Q: The target is a polyketide cyclase from Floricoccus, possibly a single domain of it.

Target sequence: MEKLFENKTVISADIDEVKNILASSNISQWAYDISGSTECGDDLLELKRPKKTFNGREILNITDGGNEVFYDIKGDKLDYKIKFELTSIGNSTLINEIFYVESRKSFMIILKIMKPIIKKEFMKNLNTLAYILDT

Starting minibinder: QKLPKFKSKEEVLEAAQEVLDKYGDKEIDDDDLDPERLNFIAYILRGQPNAGAAIRFVNAFFSGDKEEFRRAVEEFAAAQ

In silico complex, binder last:
Amino acid sequence: MEKLFENKTVISADIDEVKNILASSNISQWAYDISGSTECGDDLLELKRPKKTFNGREILNITDGGNEVFYDIKGDKLDYKIKFELTSIGNSTLINEIFYVESRKSFMIILKIMKPIIKKEFMKNLNTLAYILDT
Amino acid sequence: QKLPKFKSKEEVLEAAQEVLDKYGDKEIDDDDLDPERLNFIAYILRGQPNAGAAIRFVNAFFSGDKEEFRRAVEEFAAAQ
Repeated sequence: MEKLFENKTVISADIDEVKNILASSNISQWAYDISGSTECGDDLLELKRPKKTFNGREILNITDGGNEVFYDIKGDKLDYKIKFELTSIGNSTLINEIFYVESRKSFMIILKIMKPIIKKEFMKNLNTLAYILDT
Repeated sequence: QKLPKFKSKEEVLEAAQEVLDKYGDKEIDDDDLDPERLNFIAYILRGQPNAGAAIRFVNAFFSGDKEEFRRAVEEFAAAQ
């Protein structure tokens, strides 16, 4: 796995509230490019997108580890991971979102070119999460 | 890697047709890409006007959507 980018934001919400929504199966609530999810095994979710992509069937595993939440996504062409590091700051929570990808050849080169675009799209999702939780 | 040399509009469209001829309607496995075609795809991708266009182009290419690929390249060439 190679780190592709990091995003950071502060959410006006308690760390447990942030952790609960990230660990929930309702990813489409805040990720605009996910239209739904379906249980397909123990702690496994099949992700649905509004349009089919080259990565085909994507299976998500969510792991909750203290002040961290991990998404492990396995697809037809590309496997990727997202680590959410949570830090309590007063009445707010700092989120550090770290995106990791594994690809051997042309996909990795394409992903590095796409990096600014991918980073911005994930930041949009993170901002939606912040909006939903902001009190 | 290095980007292709500066190309005319006609050379861009000609290179796109060569890609379509090789890959056609088939999904492309990672092992099927050669460096020249990868550099061409990277060139077109860097010239996309927005994130949506770039994402659609990448999906079209790797999924073998010939019509969408051609449309994206033609739009790119017209904007140059």

A: Every structure and binding outcome here is predicted, not measured.

Q: Before I order Leu38 to Phe with Leu45 to Ser in the binder, does the pair hurt binding?

A: Yes, predicted binding suffers, so the starting design remains the current lead. Both leucines lie on binder helix 2, where Leu38 meets target Ser106, Ile109 and Ile110, and Leu45 meets target Ile110, Ile113 and Met114. The variant has no reliable placement. Serine may cover this greasy surface poorly, or phenylalanine may fit badly.

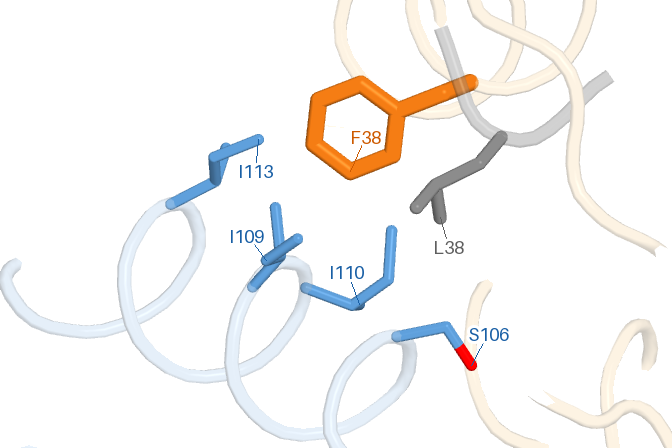
Leu38 to Phe, with the old side chain gray, the new one orange, and target Ser106, Ile109, Ile110 and Ile113 blue. In every panel, a dashed line is a polar contact in that particular model; the text goes by what most predictions agree on, which may be fewer bonds.

Q: Do Asp30 to Gln, Asp31 to Asn, Leu38 to Ile and Phe62 to Asn push affinity up or down?

A: Down, in the prediction, and the docking becomes uncertain. In the current lead, loop residue Asp30 hydrogen-bonds to target Lys105 and Ser106, while Asp31 has no steady partner. Phe62, on binder helix 3, rests against target Phe54, Phe107 and Ile110. Asparagine seems a poor match for that nonpolar cluster, though the other edits may share the blame.

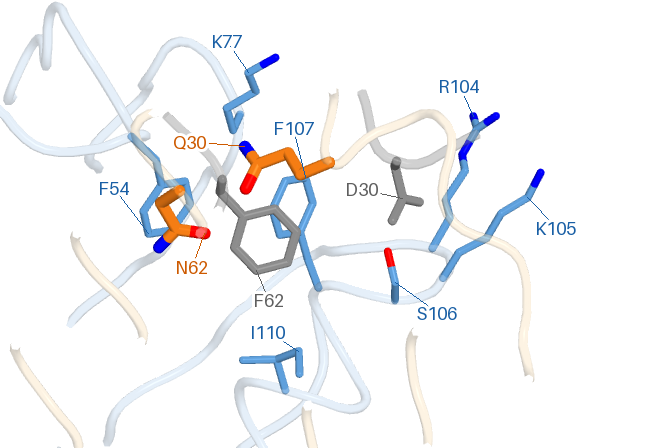
Asp30 to Gln and Phe62 to Asn, laid onto the earlier pose, near target Phe54, Lys105, Ser106, Phe107 and Ile110.

Q: Do Glu27 to Pro and Gln48 to Met reduce affinity?

A: No, predicted affinity increases, and both edits enter the current lead. Binder position 27 only grazes target Lys77 before and after, and position 48 has no steady contact either way. Proline might stiffen its loop, but the contacts don't explain the gain.

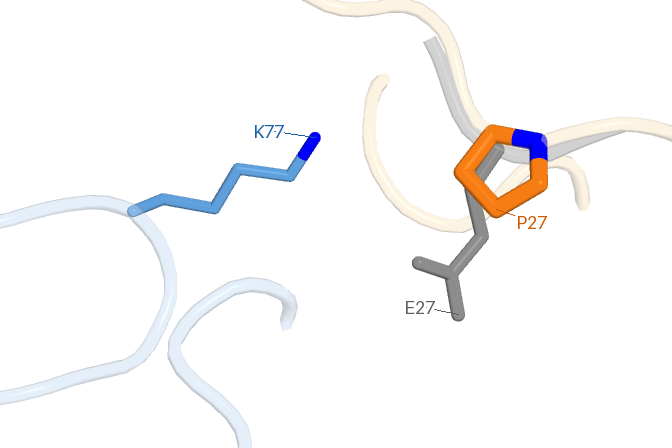
Glu27 to Pro beside target Lys77.

Q: With Gly52 to Gln and Ala77 to Leu, would the complex be more or less stable?

A: More stable, as modelled, so both are carried forward. These positions, on binder helices 3 and 4, make no consistent target contact before or after. Replacing glycine often steadies a helix, which could contribute here.

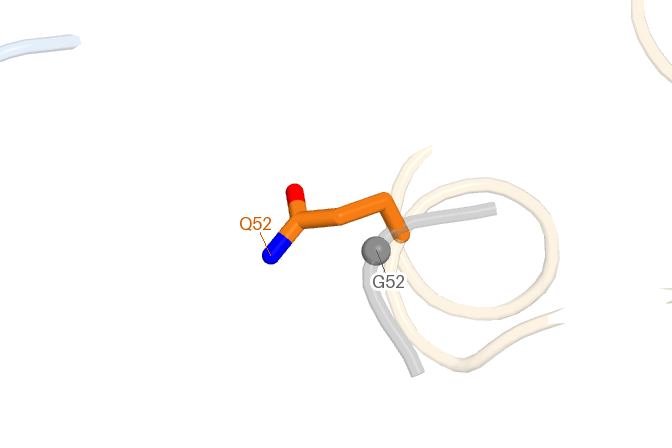
Gly52 to Gln, with no target residue close enough to draw.

Q: Is binding gained or reduced with Leu45 to Phe?

A: Greatly reduced, by prediction. Binder Leu45 fits against target Ile113 and Met114, and with phenylalanine no dependable pose emerges. Since this lone edit keeps the position hydrophobic, the likely problem is the ring's size or shape.

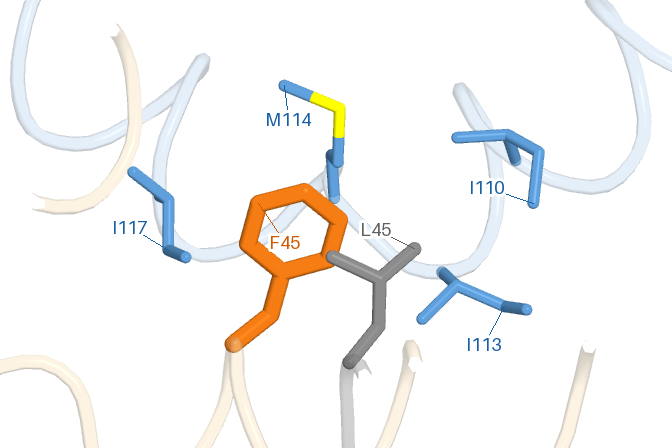
Leu45 to Phe near target Ile110, Ile113, Met114 and Ile117.

Q: Before I order Pro4 to Ile, does it hurt binding?

A: No, it is predicted to be essentially neutral, and the current lead keeps proline. Neither side chain at this binder loop position engages the target steadily.

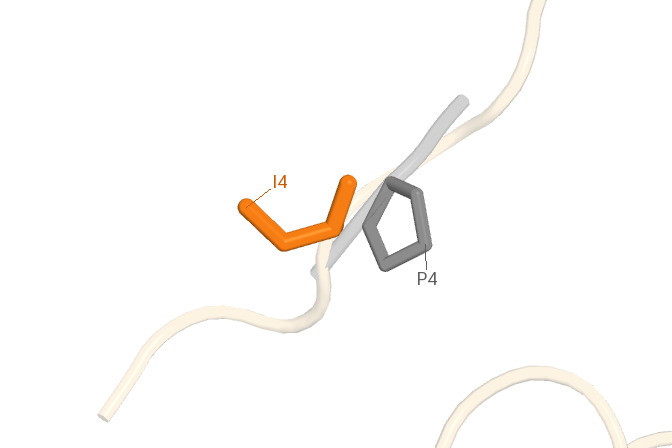
Pro4 to Ile, with no target residue within drawing range.

Q: Would you expect Asp30 to Tyr with Leu45 to Arg to move affinity up or down?

A: Neither, it seems, but the predicted pose is different and the variant isn't adopted. Binder position 30 leaves target Arg104, Ser106 and Phe107 for Lys8 and Leu94. Binder position 45 leaves target Ile113 and Met114, its arginine forming a salt bridge with target Asp134 and a hydrogen bond to the backbone of target Val10. The tie therefore doesn't show that the original patch accepts a charge.

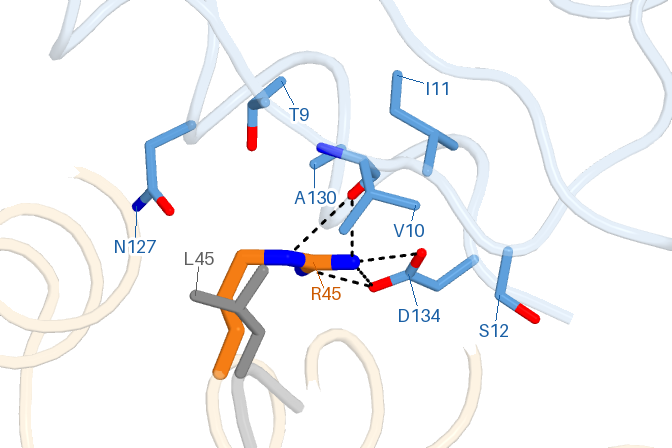
Leu45 to Arg, with the old binder laid onto the new pose, near target Val10, Asn127, Ala130 and Asp134.

Q: Do Asp30 to Asn and Asn59 to Leu lower affinity?

A: Yes, computed affinity falls sharply, with no trustworthy pose. Asn59, on binder helix 3, touches target Thr53 and hydrogen-bonds to the backbone of target Phe54, a bond leucine's side chain cannot make. The other edit removes a negative charge beside target Arg104. Either loss could matter.

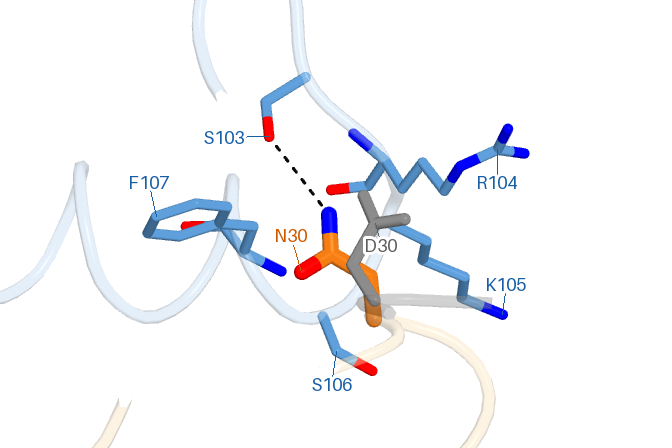
Asp30 to Asn near target Arg104, Lys105, Ser106 and Phe107.

Q: If Leu38 to Arg and Ala54 to Gln went in, would the complex be more or less stable?

A: Far less stable in the prediction, which cannot place the binder reliably. In the current lead, Leu38 lies against target Ser106, Ile109 and Ile110, and Ala54 against target Met114. Both edits bring longer, polar side chains to mostly nonpolar contacts, a plausible mismatch.

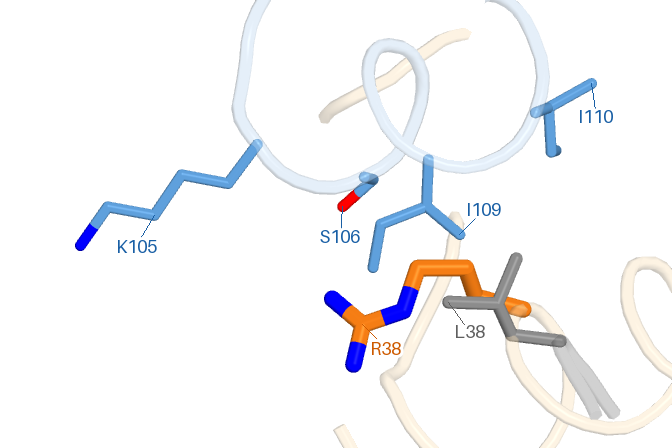
Leu38 to Arg near target Lys105, Ser106, Ile109 and Ile110.

Q: Is binding gained or reduced with Gln1 to Glu, Ile28 to Val, Leu45 to Pro and Phe61 to Leu?

A: Predicted binding is much reduced, and the pose is unresolved. Binder Gln1, Ile28 and Phe61 only brush target Ile109, Lys77 and Ile110, respectively. Proline is the main suspect, though untested alone, because it can disrupt helix 2 and it replaces the leucine covering target Ile113 and Met114.

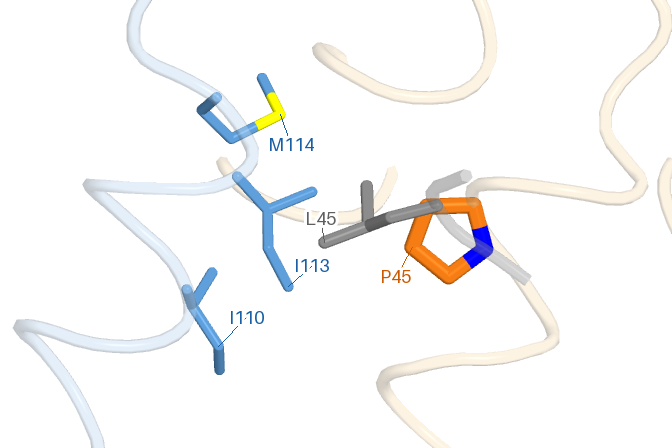
Leu45 to Pro, laid onto the earlier pose, near target Ile110, Ile113 and Met114.

Q: Before Phe62 to Leu and Ser63 to Gln go on the order sheet, do they hurt binding?

A: Yes, modelled binding suffers. Binder Phe62 reaches target Phe54, Phe107 and Ile110, whereas leucine keeps only Phe107. Position 63 trades faint contact with target Thr53 and Phe54 for faint contact with Lys77. The pose shifts, and binder Leu38 loses target Ser106 and Ile110. New hydrogen bonds from the binder's loop to target Arg104 and Ser106 apparently don't make up for the lost packing.

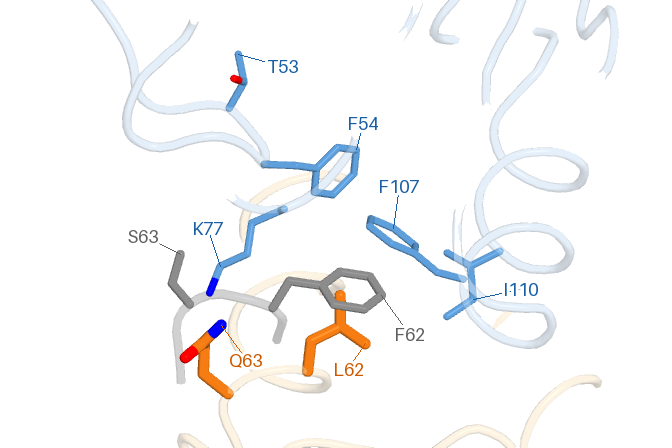
Phe62 to Leu and Ser63 to Gln near target Thr53, Phe54, Lys77, Phe107 and Ile110.

Q: Which way do Ile55 to Ala and Asn59 to Lys push affinity?

A: Far down, by prediction, leaving no convincing pose. Alanine probably cannot match binder Ile55's reach to target Ile117. Lysine replaces the asparagine bonded to the backbone of target Phe54, and may also be repelled by target Lys52.

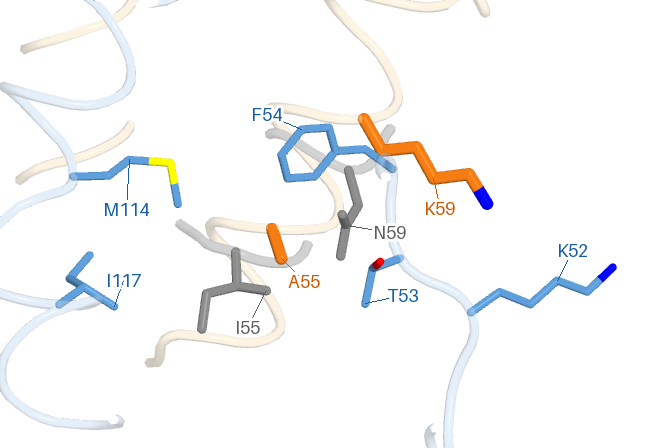
Asn59 to Lys and Ile55 to Ala near target Lys52, Thr53, Phe54 and Ile117.

Q: Do Pro27 to Ile, Ile28 to Val, Leu33 to Phe and Val58 to Leu reduce affinity?

A: Yes, expected affinity drops steeply. Binder position 27 loses its light touch on target Lys77, while 28 keeps its own. Phe33 adds target Ile110 to the Ser106 contact, and Leu58 exchanges target Phe54 for Ile110 while keeping Met114. Binder Asp30 loses target Arg104 and Phe107, and binder Leu38 loses Ser106, so the added bulk may displace neighbouring contacts.

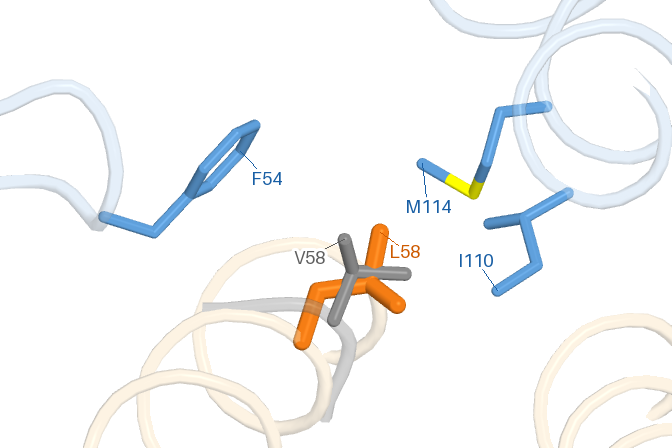
Val58 to Leu near target Phe54, Ile110 and Met114.

Q: Would Glu18 to Lys, Leu33 to Val, Ala51 to Leu and Ser63 to Ala make the complex more or less stable?

A: More stable, as computed, and all four join the current lead. On binder helix 3, Leu51 keeps alanine's contact with target Ile117 and extends to Glu121. Binder Val33 still meets target Ser106, while Lys18 and Ala63 have no steady partners. Binder Ala42, Gln52 and Ile55 pick up target Ile113, Lys51 and Thr53, respectively, although Asp30, Leu38 and Ala54 each give up some packing. Leucine's reach may help, but no edit can take sole credit.

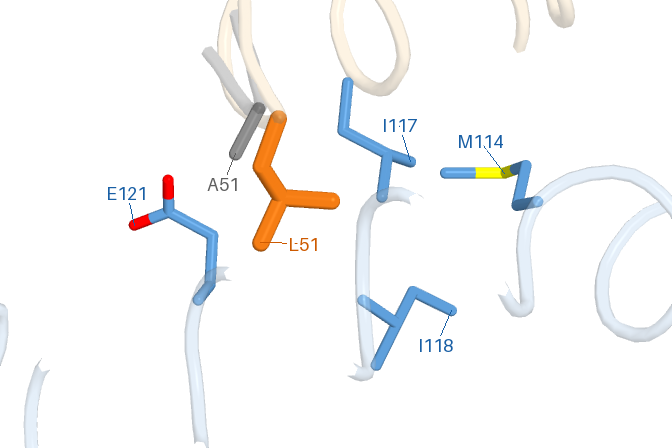
Ala51 to Leu, with the old binder laid onto the new pose, near target Met114, Ile117, Ile118 and Glu121.

Q: Is binding gained or reduced with Val33 to Leu, Leu38 to Phe, Asn39 to Glu and Asn59 to Ala?

A: Heavily reduced in the prediction, with no settled placement. Binder position 33 merely regains its earlier leucine, and Asn39 has no steady contact to lose. Likelier causes are the ring replacing Leu38 against target Ile110, or the loss of Asn59's hydrogen bond, now to the backbone of target Thr53.

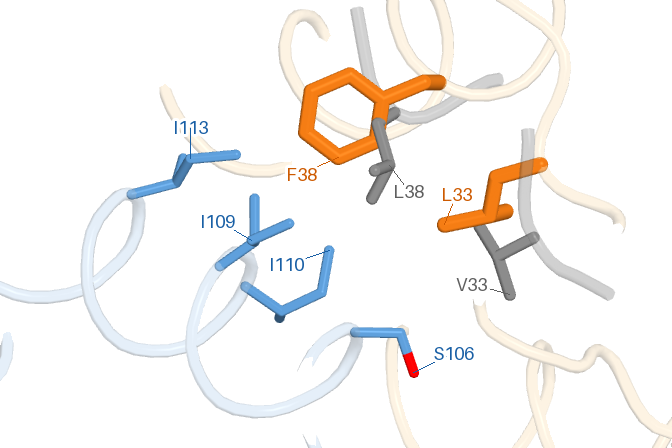
Leu38 to Phe and Val33 to Leu near target Ser106, Ile109, Ile110 and Ile113.

Q: Before I order Ala42 to Glu with Val58 to Leu, does that hurt binding?

A: Yes, predicted binding suffers badly. Binder position 42 still touches target Ile113, now setting a charge against a nonpolar side chain. Position 58 keeps target Phe54 and Ile110 but swaps Phe107 for Met114. Binder Asn59 gains hydrogen bonds to the target backbone, yet Asp30 loses its bond to target Phe107 and Gln52 loses target Lys51. Both Leu58 variants disturb Asp30, hinting that valine fits better.

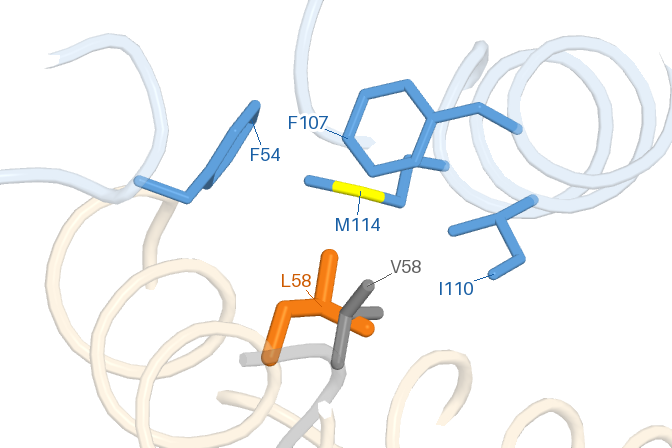
Val58 to Leu near target Phe54, Phe107, Ile110 and Met114.

Q: In your view, do Leu38 to Tyr, Leu45 to Phe, Met48 to Leu and Leu51 to Thr send affinity up or down?

A: Far down, as modelled, and no clear pose remains. The three binder leucines being replaced line the target helix from Ile110 to Glu121, while Met48 only skims target Ile117. Phe45, damaging alone in an earlier lead, may be enough to explain this.

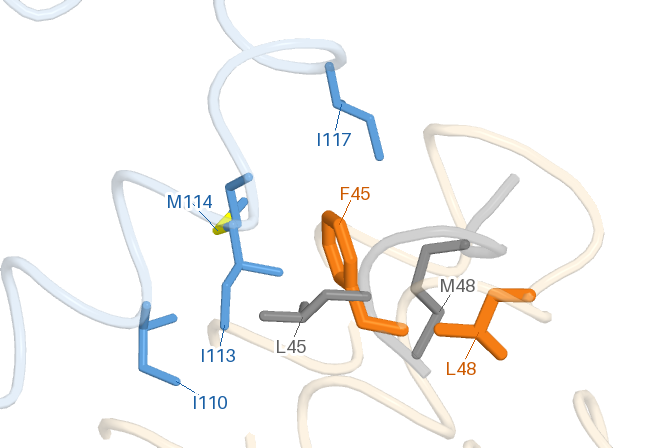
Leu45 to Phe and Met48 to Leu near target Ile110, Ile113, Met114 and Ile117.

Q: Does Leu38 to Phe with Asn59 to Met reduce affinity?

A: Yes, predicted affinity decreases greatly. Binder Phe38 touches target Ile109 as well as Ile110, and Met59 leans on target Phe54 in place of the hydrogen bond to Thr53. Binder Asp30 also loses backbone-mediated bonds with target Ser106 and Phe107, despite gaining another bond to Ser106. The extra greasy contact seems a poor trade.

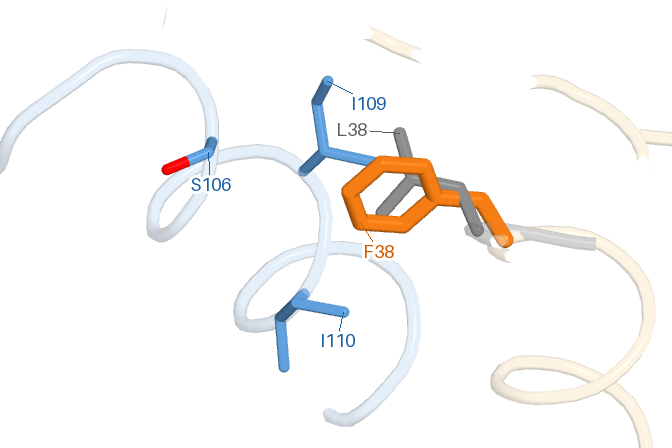
Leu38 to Phe near target Ser106, Ile109 and Ile110.

Q: If Ile55 to Val went in, would the complex be more or less stable?

A: More stable, by prediction, and this becomes the current lead. Valine keeps isoleucine's contacts with target Thr53 and Phe54, and binder Gln52 gains a hydrogen bond to target Lys51. The shorter side chain may let helix 3 settle better against that target loop.

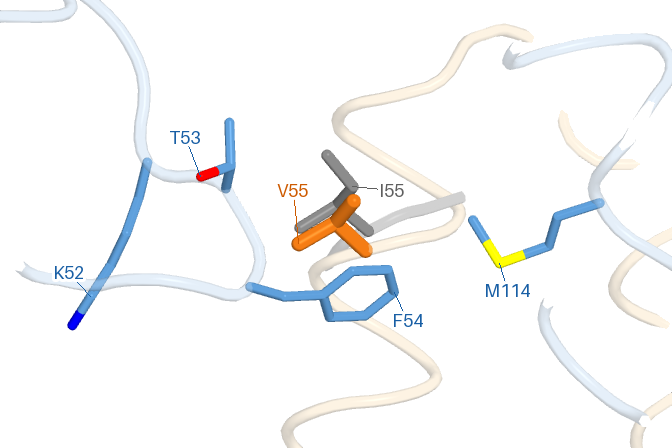
Ile55 to Val near target Lys52, Thr53, Phe54 and Met114.

Q: Which design is best overall?

A: That Val55 variant, which is predicted to bind far better than the start, with a confidently modelled interface. It also carries Lys18, Pro27, Val33, Met48, Leu51, Gln52, Ala63 and Leu77.

Final sequence: QKLPKFKSKEEVLEAAQKVLDKYGDKPIDDDDVDPERLNFIAYILRGMPNLQAAVRFVNAFFAGDKEEFRRAVEEFLAAQ

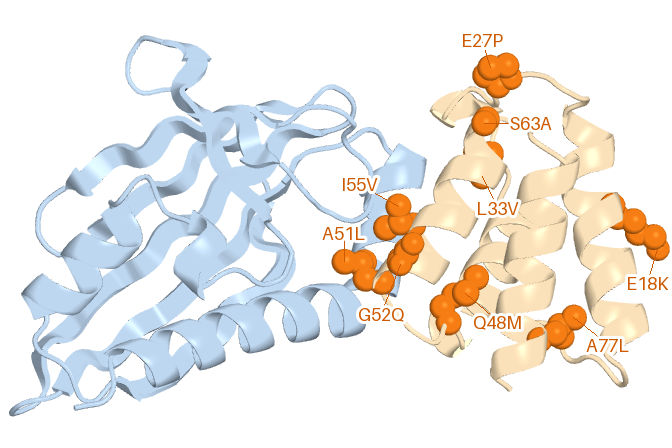
The final complex, with the target pale blue, the binder pale orange, and side chains that differ from the start as orange spheres.

Q: What does this target want from a binder?

A: The predictions favor aliphatic side chains along the target's helix: binder Leu38 and Ile41 on target Ile110, Ala42 on Ile113, Leu45 on Ile113 and Met114, and Leu51 on Ile117 and Glu121. They favor compact valines at binder positions 55 and 58 against target Phe54, and an aromatic ring at 62 against target Phe107 and Ile110.

Polar residues border this core. Binder Asp30 hydrogen-bonds to the target backbone from Lys105 to Phe107, Asp29 and Asp31 form salt bridges with target Arg104, and Gln52 bonds to target Lys51. Binder Asn59, beside target Phe54, looks worth keeping, since every variant replacing it fares much worse, though always with other edits.

The clearest thing to avoid is phenylalanine at binder position 45. With less certainty, because the edits come in groups, the predictions also disfavor rings at 38, leucine at 58, smaller residues at 62, and charge or proline where helix 2 meets the target's hydrophobic surface.